Student: The target is a Sel1 repeat family protein from Plectus sambesii.

Target sequence: MYGMGKGVPQSDEEAVKWSRKAAEQGYAEAQFIMGMMYQEGKGVPQSDEEAVKWYKKAAGQGLAEAQANLGVMYQNGQGVPRSDEEAVKWYKKAAGQGLAEAQAYLALINMEKPGDQ

Starting antibody Fv, numbered sequentially along each chain: VH: QVHLVQSGSELKKPGASVKVSCKASGYSITNMLFKWVRQAPGQGLEWMGWIYLKYSLLAYAQGFTGRFVFSLDTSVDTAFLEISSLKTEDTGIYYCATSYRVSDSSSGYSYKSVEVWGRGTLVTVSS VL: QSVLTQPPSASGTPGQSVNISCSGSSSIIRSLRIYWYQQLPGTAPKLLIYRDGERPSGVPDRFSGSKSDTSASLAISGLRSEDEADYYCATIEYFRLRELFGGGTKLTVL

This is the structural model for those sequences.
């Protein structure tokens, strides 16, 4: 994932530099990109904790994609302690904005515990 | 409890189509997560995808994004798998399975998930 | 190759214990919840273990699940002839919206 429509980056490391500048200025989409780059270890050393930090910033600004990814991080215990309750909270915010993948995540998490009653 | 009744075995030639049905009894399919699973002869289980009306979920596994179509008919509480342009490698048993929520009888306010499988539909494709 | 790797076969005698492994990356095994299915000969699969080690009602406690960083294990104690079946581990990858099955392990009870 590369820069915000300015020159073509030469590498993942260059894309991270451009995205970080925008993310530090508060642009939610750049913060979301930083989260994904840390989660995948693209242009930066892989870190779930750093990914969550950036996703929280973008999600706090209302970016639905970041809210959904933050929910998955809670569901998996990646960079944060595992919490289905937090995951569902964030999935609902993203789904309330019409994000189809968040609706899918809600569907799946609600069906994970087969019962016997 | 929900029971899933699948349609009977099918013998087809390459190039034909088949539509496998999976009828749910005892619950509305609007709030059921359906999945389809293929098992080729002597092979393991292969997830084909999910369909879940309430949450608008329609997902196909890689390799099942072309000739395979899932659908639901709420008027007869039935899930369908249609396979077009059949190939001999499509031979296998096709399972439907569902997860659904039921109310907890002790409180009336909580839900539990239940998973149920159909018995499978054998589709044989040979020339 | 399957993302979840199982040995193709396992065997034991009645009364013994057997373990069936399910290997994968730590991003799969450590992070995601592991399910186990039993498929008796000629029948549909049945959910045996969910959420790494929980049992649905009707599954005896001689079936148990556990996992480490890169491997999950289904343990069957007090082995019985009716346990002869194929066993599959499975998981759900939320980011990729897919379900994964292991290749399966055929358990023979001698």
């Amino acid at each position: 994932m590369y820069g915000m429509g300015k020159g073509v980056p030469q590498s993942d490391e260059e894309a991270v530099k451009w995205s970080r500048k925008a993310a530090e200025q508060g642009y939610a989409e750049a913060q979301f990109i930083m989260g994904m780059m840390y989660q995948e270890g693209k242009g930066v050393p892989q870190s779930d904790e750093e990914a969550v930090k950036w996703y929280k910033k973008a999600a706090g600004q209302g970016l639905a994609e970041a809210q959904a990814n933050l929910g998955v991080m809670y569901q998996n215990g990646q960079g944060v302690p595992r919490s289905d309750e937090e995951a569902v909270k964030w999935y609902k915010k993203a789904a309330g904005q019409g994000l189809a993948e968040a609706q899918a995540y809600l569907a799946l998490i609600n069906m994970e515990k087969p019962g016997d009653q | 409890q929900v029971h899933l009744v699948q349609s009977g075995s099918e013998l087809k030639k390459p190039g034909a189509s088949v539509k496998v049905s999976c009828k749910a009894s005892g619950y509305s399919i609007t709030n059921m997560l359906f999945k389809w699973v293929r098992q080729a002869p002597g092979q393991g289980l292969e997830w084909m995808g999910w369909i879940y009306l309430k949450y608008s979920l329609l997902a196909y596994a890689q390799g099942f994004t072309g000739r395979f179509v899932f659908s639901l008919d709420t008027s007869v509480d039935t899930a369908f798998l249609e396979i077009s342009s059949l190939k001999t490698e499509d031979t296998g048993i096709y399972y439907c399975a569902t997860s659904y929520r039921v109310s907890d009888s002790s409180s009336g306010y909580s839900y539990k998930s239940v998973e149920v499988w159909g018995r499978g539909t054998l589709v044989t494709v040979s020339s | 190759q399957s993302v979840l790797t199982q040995p193709p076969s396992a065997s034991g005698t009645p009364g013994q214990s057997v373990n069936i492994s399910c290997s994968g990356s730590s991003s799969i095994i450590r992070s995601l919840r592991i399910y186990w299915y039993q498929q008796l000969p000629g029948t549909a699969p049945k959910l045996l273990i969910y959420r790494d080690g929980e049992r649905p009602s009707g599954v005896p406690d001689r079936f148990s699940g556990s996992k480490s960083d890169t491997s999950a294990s289904l343990a069957i104690s007090g082995l019985r002839s009716e346990d002869e079946a194929d066993y599959y581990c499975a998981t759900i990858e939320y980011f990729r919206l897919r379900e994964l099955f292991g290749g399966g392990t055929k358990l023979t009870v001698l």

All structures and binding effects discussed here are predicted, not measured.

What happens with VH serine 99 to valine, aspartate 104 to serine and glutamate 115 to leucine?

Tutor: The variant scores level with the starting design, which remains the parent sequence. VH Val99 rests against target Met111 as serine did, and the other swapped positions make little or no contact.

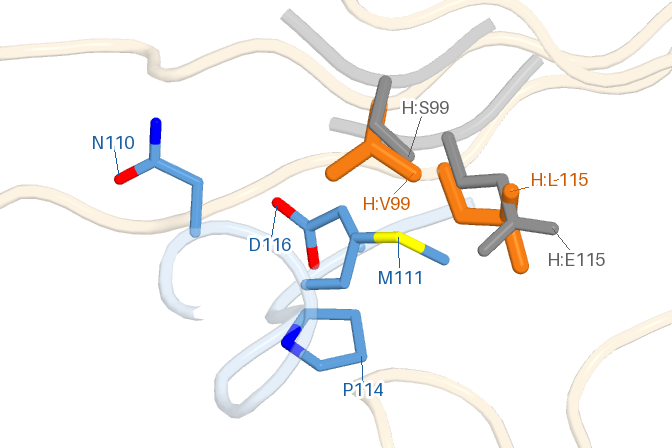
VH serine 99 to valine and glutamate 115 to leucine near Met111 and Pro114, with old side chains gray, new ones orange and target residues blue. Each close-up shows one of several predicted models, with close polar atoms joined by dashes; the discussion ignores those that don't recur across predictions.

Student: And VH valine 102 to serine and serine 113 to glycine, with VL arginine 33 to tyrosine?

Tutor: Predicted affinity is lower. VL Tyr33 hydrogen-bonds to target Arg82, removing a like-charge pairing, but forfeits salt bridges to Asp84 and Glu112. VH Gly113 also loses target Lys113. Either loss could matter.

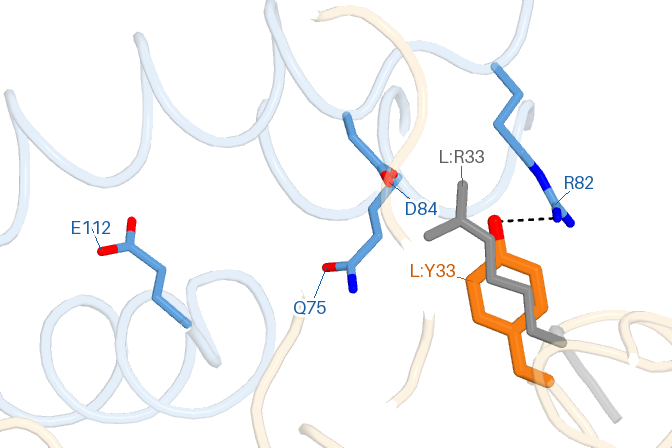
VL arginine 33 to tyrosine near target Arg82, Asp84 and Glu112.

Student: What about VH serine 99 to isoleucine and aspartate 104 to leucine, plus VL serine 31 to asparagine?

Tutor: Predicted affinity hardly moves, so the parent sequence stays. VH Ile99 still meets target Met111, and VL Asn31 keeps a hydrogen bond to target Arg82 that uses backbone and presumably tolerates different side chains.

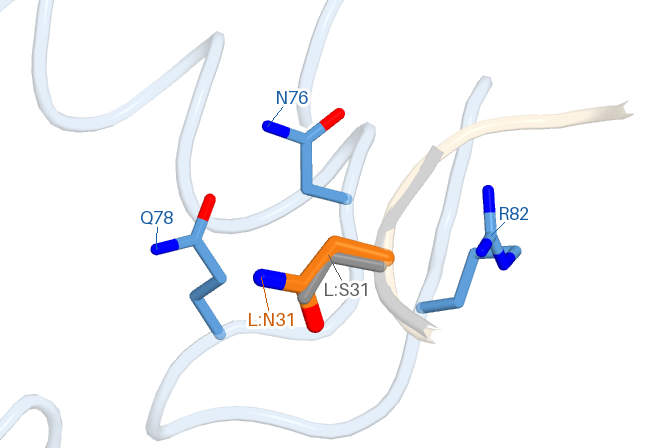
VL serine 31 to asparagine beside target Gln78 and Arg82.

Student: VH serine 113 to asparagine, alone?

Tutor: That swap is predicted to weaken binding. The antibody shifts, and this CDR-H3 residue leaves target Lys113 for Glu112, apparently a poor exchange here.

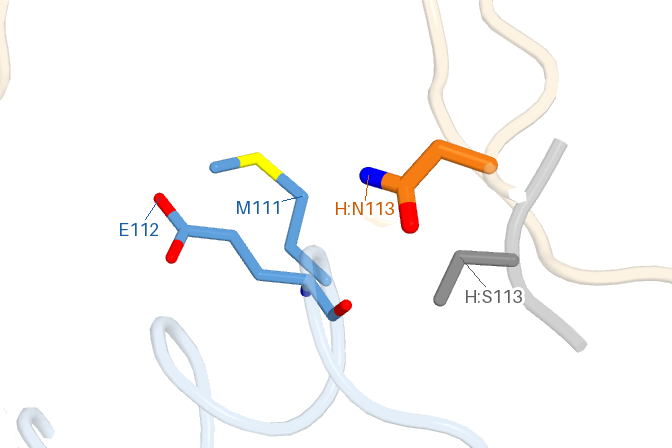
VH serine 113 to asparagine near target Met111 and Glu112, with the old binder overlaid on the new pose.

Student: Suppose it comes with VH tyrosine 52 to asparagine and tyrosine 111 to serine?

Tutor: The modelled interface improves, making this the parent sequence. VH Asn113 now lies against target Met111 and hydrogen-bonds to its backbone, while the smaller VH Asn52 releases Met111 but keeps Ala107. Removing the rings may permit this new pose, though neither removal is tested alone.

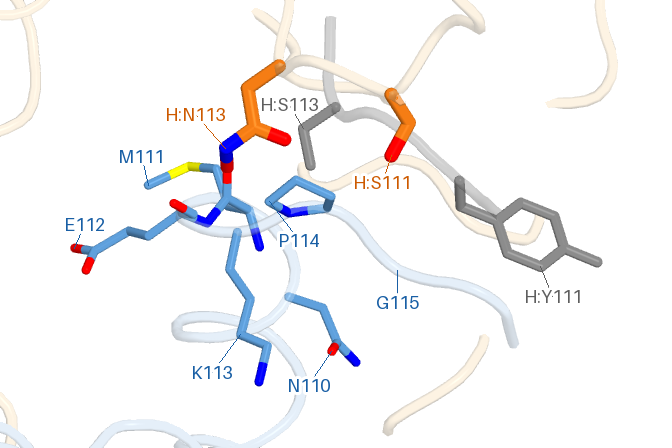
VH serine 113 to asparagine and tyrosine 111 to serine beside target Asn110 through Gly115.

Student: How about VH arginine 101 to leucine and serine 111 to aspartate, with VL isoleucine 92 to phenylalanine?

Tutor: This scores far below the parent sequence. VH Leu101 keeps target Asn110 but loses Met111, and the other positions only graze the target before and after. Those contacts hardly explain so large a drop.

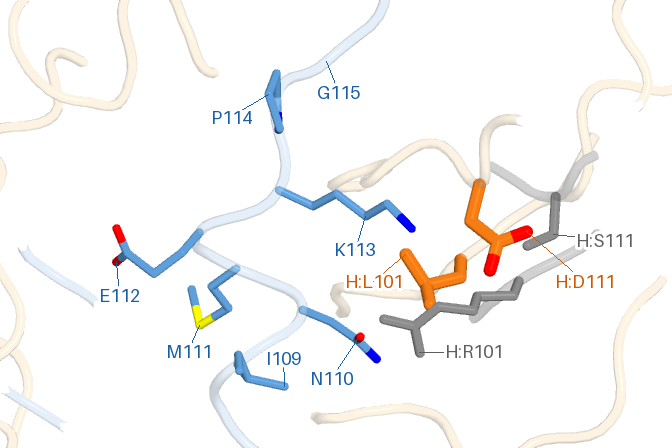
VH arginine 101 to leucine and serine 111 to aspartate near target Asn110, Met111 and Lys113.

Student: And VH leucine 33 to tryptophan and tyrosine 55 to tryptophan, plus VL arginine 51 to serine?

Tutor: The modelled interface deteriorates sharply, with no reliable placement of the antibody. Previously, VH Leu33 touched target Met111, VH Tyr55 hydrogen-bonded to Asn110, and VL Arg51 paired with Asp84. Crowding or the missing charge could be responsible.

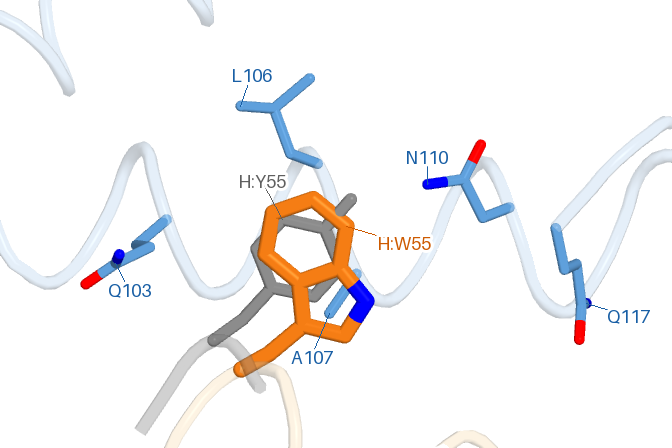
VH tyrosine 55 to tryptophan with target Leu106, Ala107 and Asn110.

Student: What does VH serine 56 to proline do?

Tutor: It is predicted to strengthen binding and joins the parent sequence. Serine only brushed target Gln103, and proline brushes Gln103 and Ala104, so direct contact explains little. Proline restricts the backbone and may steady CDR-H2.

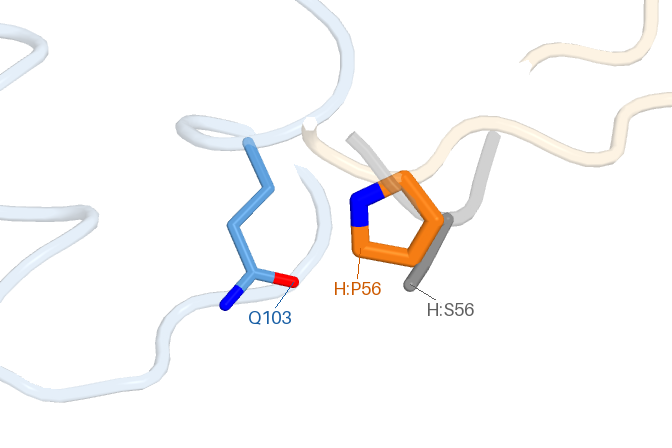
VH serine 56 to proline beside target Gln103.

Student: And VH arginine 101 to leucine by itself?

Tutor: It scores about the same, and arginine stays. Hydrogen bonds to the backbone of target Asn110 and Lys113 give way to packing and a backbone bond with Met111. The pose also brings CDR-H1 onto target Pro114 and Gly115, perhaps compensating.

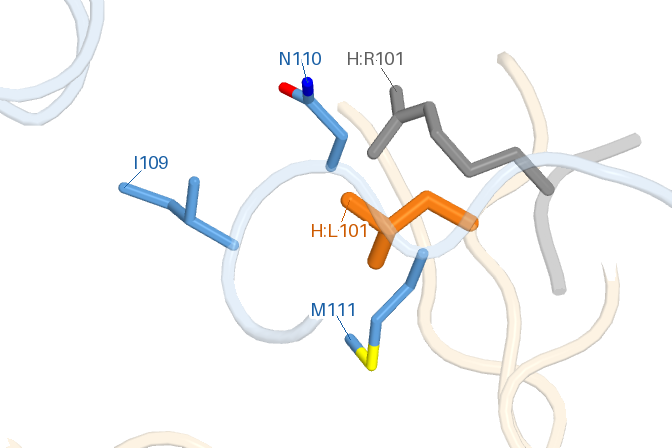
VH arginine 101 to leucine near target Ile109, Asn110 and Met111, with the old binder overlaid.

Student: What about VL serine 31 to tyrosine, tyrosine 94 to methionine and arginine 96 to lysine?

Tutor: Predicted affinity is higher, and all three enter the parent sequence. VL Tyr31 adds target Gly77 to its contacts. In CDR-L3, Met94 gives up tyrosine's hydrogen bonds to target Gln75 and Glu112 but stays against Val72, Tyr105 and Leu108, a greasy patch suited to methionine. VL Lys96 makes no lasting contact. The antibody also resettles, placing VH Val2, Tyr27 and Met32 on target Pro114. No single swap can take the credit.

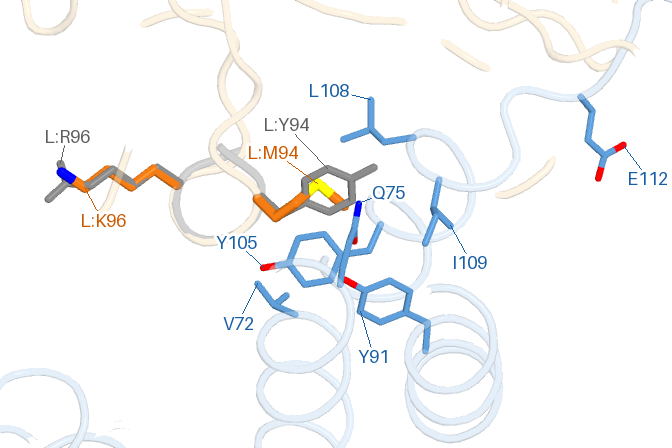
VL tyrosine 94 to methionine and arginine 96 to lysine, with target Val72, Gln75, Tyr105 and Leu108.

Student: VH tyrosine 100 to valine?

Tutor: Predicted affinity falls. The CDR-H3 ring lay against target Lys113 and Pro114, and valine reaches neither. VH Val2, Tyr27 and Met32 lose Pro114 too, suggesting that the ring helps hold this cluster together.

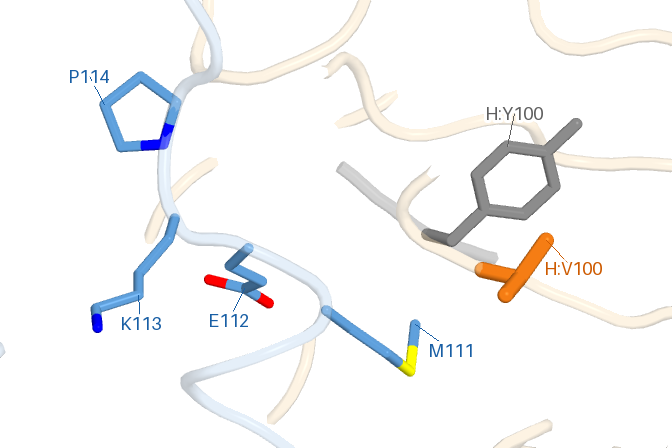
VH tyrosine 100 to valine near target Lys113 and Pro114.

Student: And VL arginine 33 to tyrosine, methionine 94 to tyrosine and phenylalanine 95 to arginine?

Tutor: The variant scores below the parent sequence. VL Tyr33 loses the salt bridge to target Asp84, while VL Tyr94 regains a hydrogen bond to Gln75 but leaves Val72. VL Arg95 hydrogen-bonds to target Gln39 yet abandons Asn69 and Met73, a surface that probably prefers a flat, nonpolar ring.

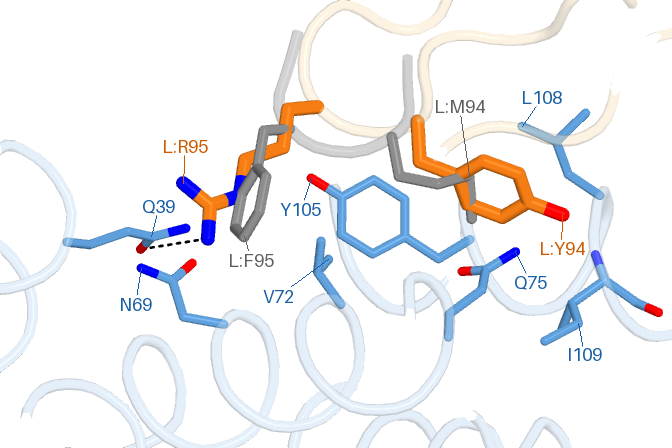
VL methionine 94 to tyrosine and phenylalanine 95 to arginine near target Gln39, Val72 and Tyr105.

Student: What of VH asparagine 113 to valine, with VL leucine 32 and leucine 97 each to phenylalanine?

Tutor: Together they are predicted to weaken binding greatly. VH Val113 slips almost clear of target Met111. VL Phe32 gains packing against target Asn76, but VL Phe97 retains Ala104 while losing Tyr105, perhaps because a rigid ring fits that helix less well than leucine.

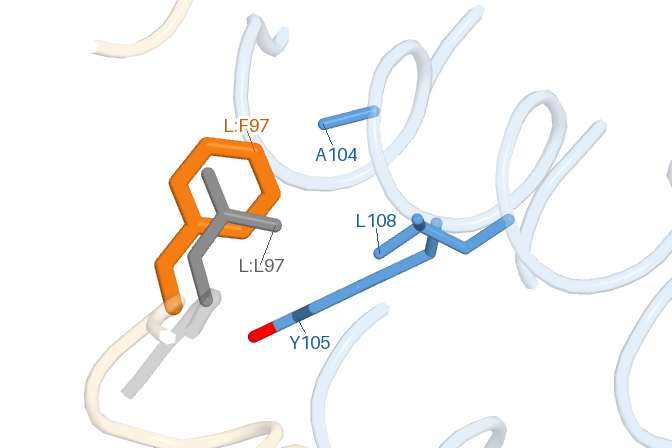
VL leucine 97 to phenylalanine beside target Ala104, Tyr105 and Leu108.

Student: And VH tyrosine 27 to asparagine, tyrosine 55 to histidine and arginine 101 to serine?

Tutor: Predicted affinity is much lower, and the pose changes. VH Asn27 loses target Pro114 and Gln117. VH Tyr55 spanned the helix from target Gln103 to Asn110, hydrogen-bonding to Asn110 and Glu112, whereas histidine touches only Ala100. VH Ser101 bonds to target Asn110 but leaves Ile109 and Met111. Several likely anchors go at once.

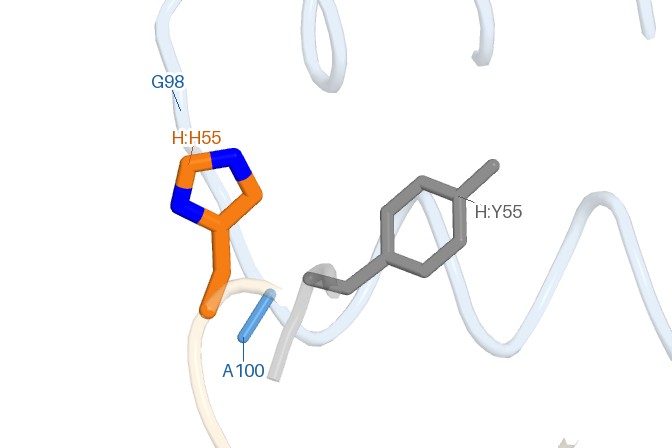
VH tyrosine 55 to histidine near target Gly98 and Ala100, with the old binder overlaid.

Student: VH serine 28 to aspartate?

Tutor: The modelled interface is about as good, and serine stays. Both residues bond to target Gly115 backbone to backbone, which probably makes the side chain unimportant.

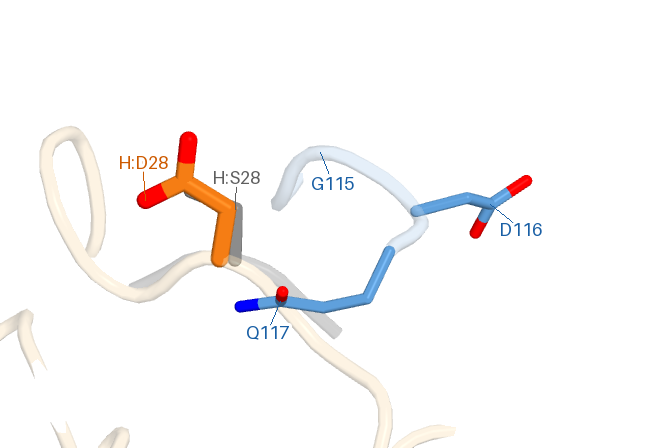
VH serine 28 to aspartate beside target Gly115, Asp116 and Gln117.

Student: What about VH tyrosine 100 to asparagine and arginine 101 to lysine, plus VL arginine 33 to lysine?

Tutor: The modelled interface deteriorates. As with valine at VH 100, the cluster around target Pro114 comes apart. VH Lys101 loses arginine's bonds to target Ile109 and Met111, and VL Lys33 pairs with Glu112 instead of Asp84. Keeping a charge need not keep its contacts.

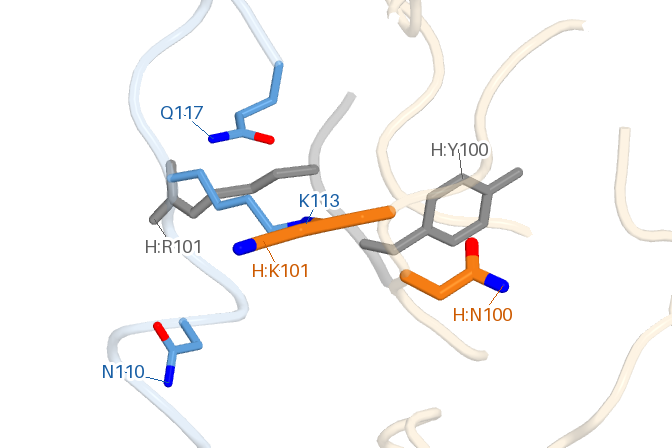
VH arginine 101 to lysine and tyrosine 100 to asparagine near target Asn110 and Lys113, with the old binder overlaid.

Student: And VH serine 28 to aspartate and arginine 101 to glycine, with VL tyrosine 31 to arginine?

Tutor: This scores far below the parent sequence. VH Gly101 keeps the backbone bond to target Met111 but loses the packing there and the bond to Ile109. VL Arg31 leaves target Gly77 and Arg82 for a salt bridge with Glu40. Since VH Asp28 is neutral alone, suspicion falls on these two.

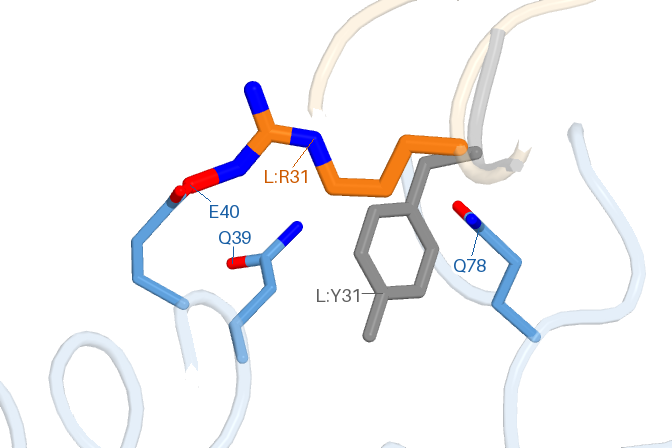
VL tyrosine 31 to arginine near target Gln39, Glu40 and Gln78, with the old binder overlaid.

Student: Which design is best overall?

Tutor: The one carrying VH Asn52, Pro56, Ser111 and Asn113 with VL Tyr31, Met94 and Lys96. It scores far above the start, with a confidently predicted interface.

Final sequence: VH: QVHLVQSGSELKKPGASVKVSCKASGYSITNMLFKWVRQAPGQGLEWMGWINLKYPLLAYAQGFTGRFVFSLDTSVDTAFLEISSLKTEDTGIYYCATSYRVSDSSSGYSSKNVEVWGRGTLVTVSS VL: QSVLTQPPSASGTPGQSVNISCSGSSSIIRYLRIYWYQQLPGTAPKLLIYRDGERPSGVPDRFSGSKSDTSASLAISGLRSEDEADYYCATIEMFKLRELFGGGTKLTVL

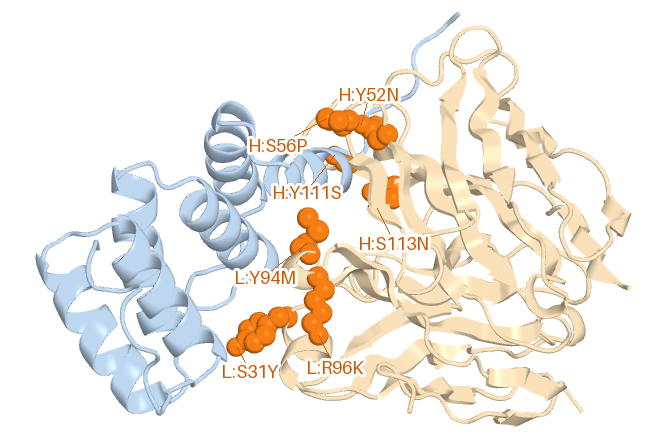
The final complex, with the target pale blue, the binder pale orange and side chains that differ from the start as orange spheres.

Student: What does this target want from a binder?

Tutor: The predictions favor nonpolar cover for its helices: VL Met94, Phe95 and Leu97 over target Val72, Met73, Ala104 and Tyr105, and VH Leu33, Trp50 and Leu57 against Leu108. VH Tyr55 supplies both a ring and hydrogen bonds, with proline favored beside it.

At the target's tail, they favor VH Tyr100 and Tyr27 around Pro114, and a sizeable residue at VH 101, arginine or possibly leucine, against Met111. VL Tyr31 covers target Gly77 and Gln78, and VL Arg33 offers positive charge to Asp84.

They argue most directly against shrinking VH Tyr100. With less certainty, because those swaps come in groups, they disfavor extra bulk at VH 33 or VL 97, replacing VH Tyr55, and arginine at VL 31 or 95.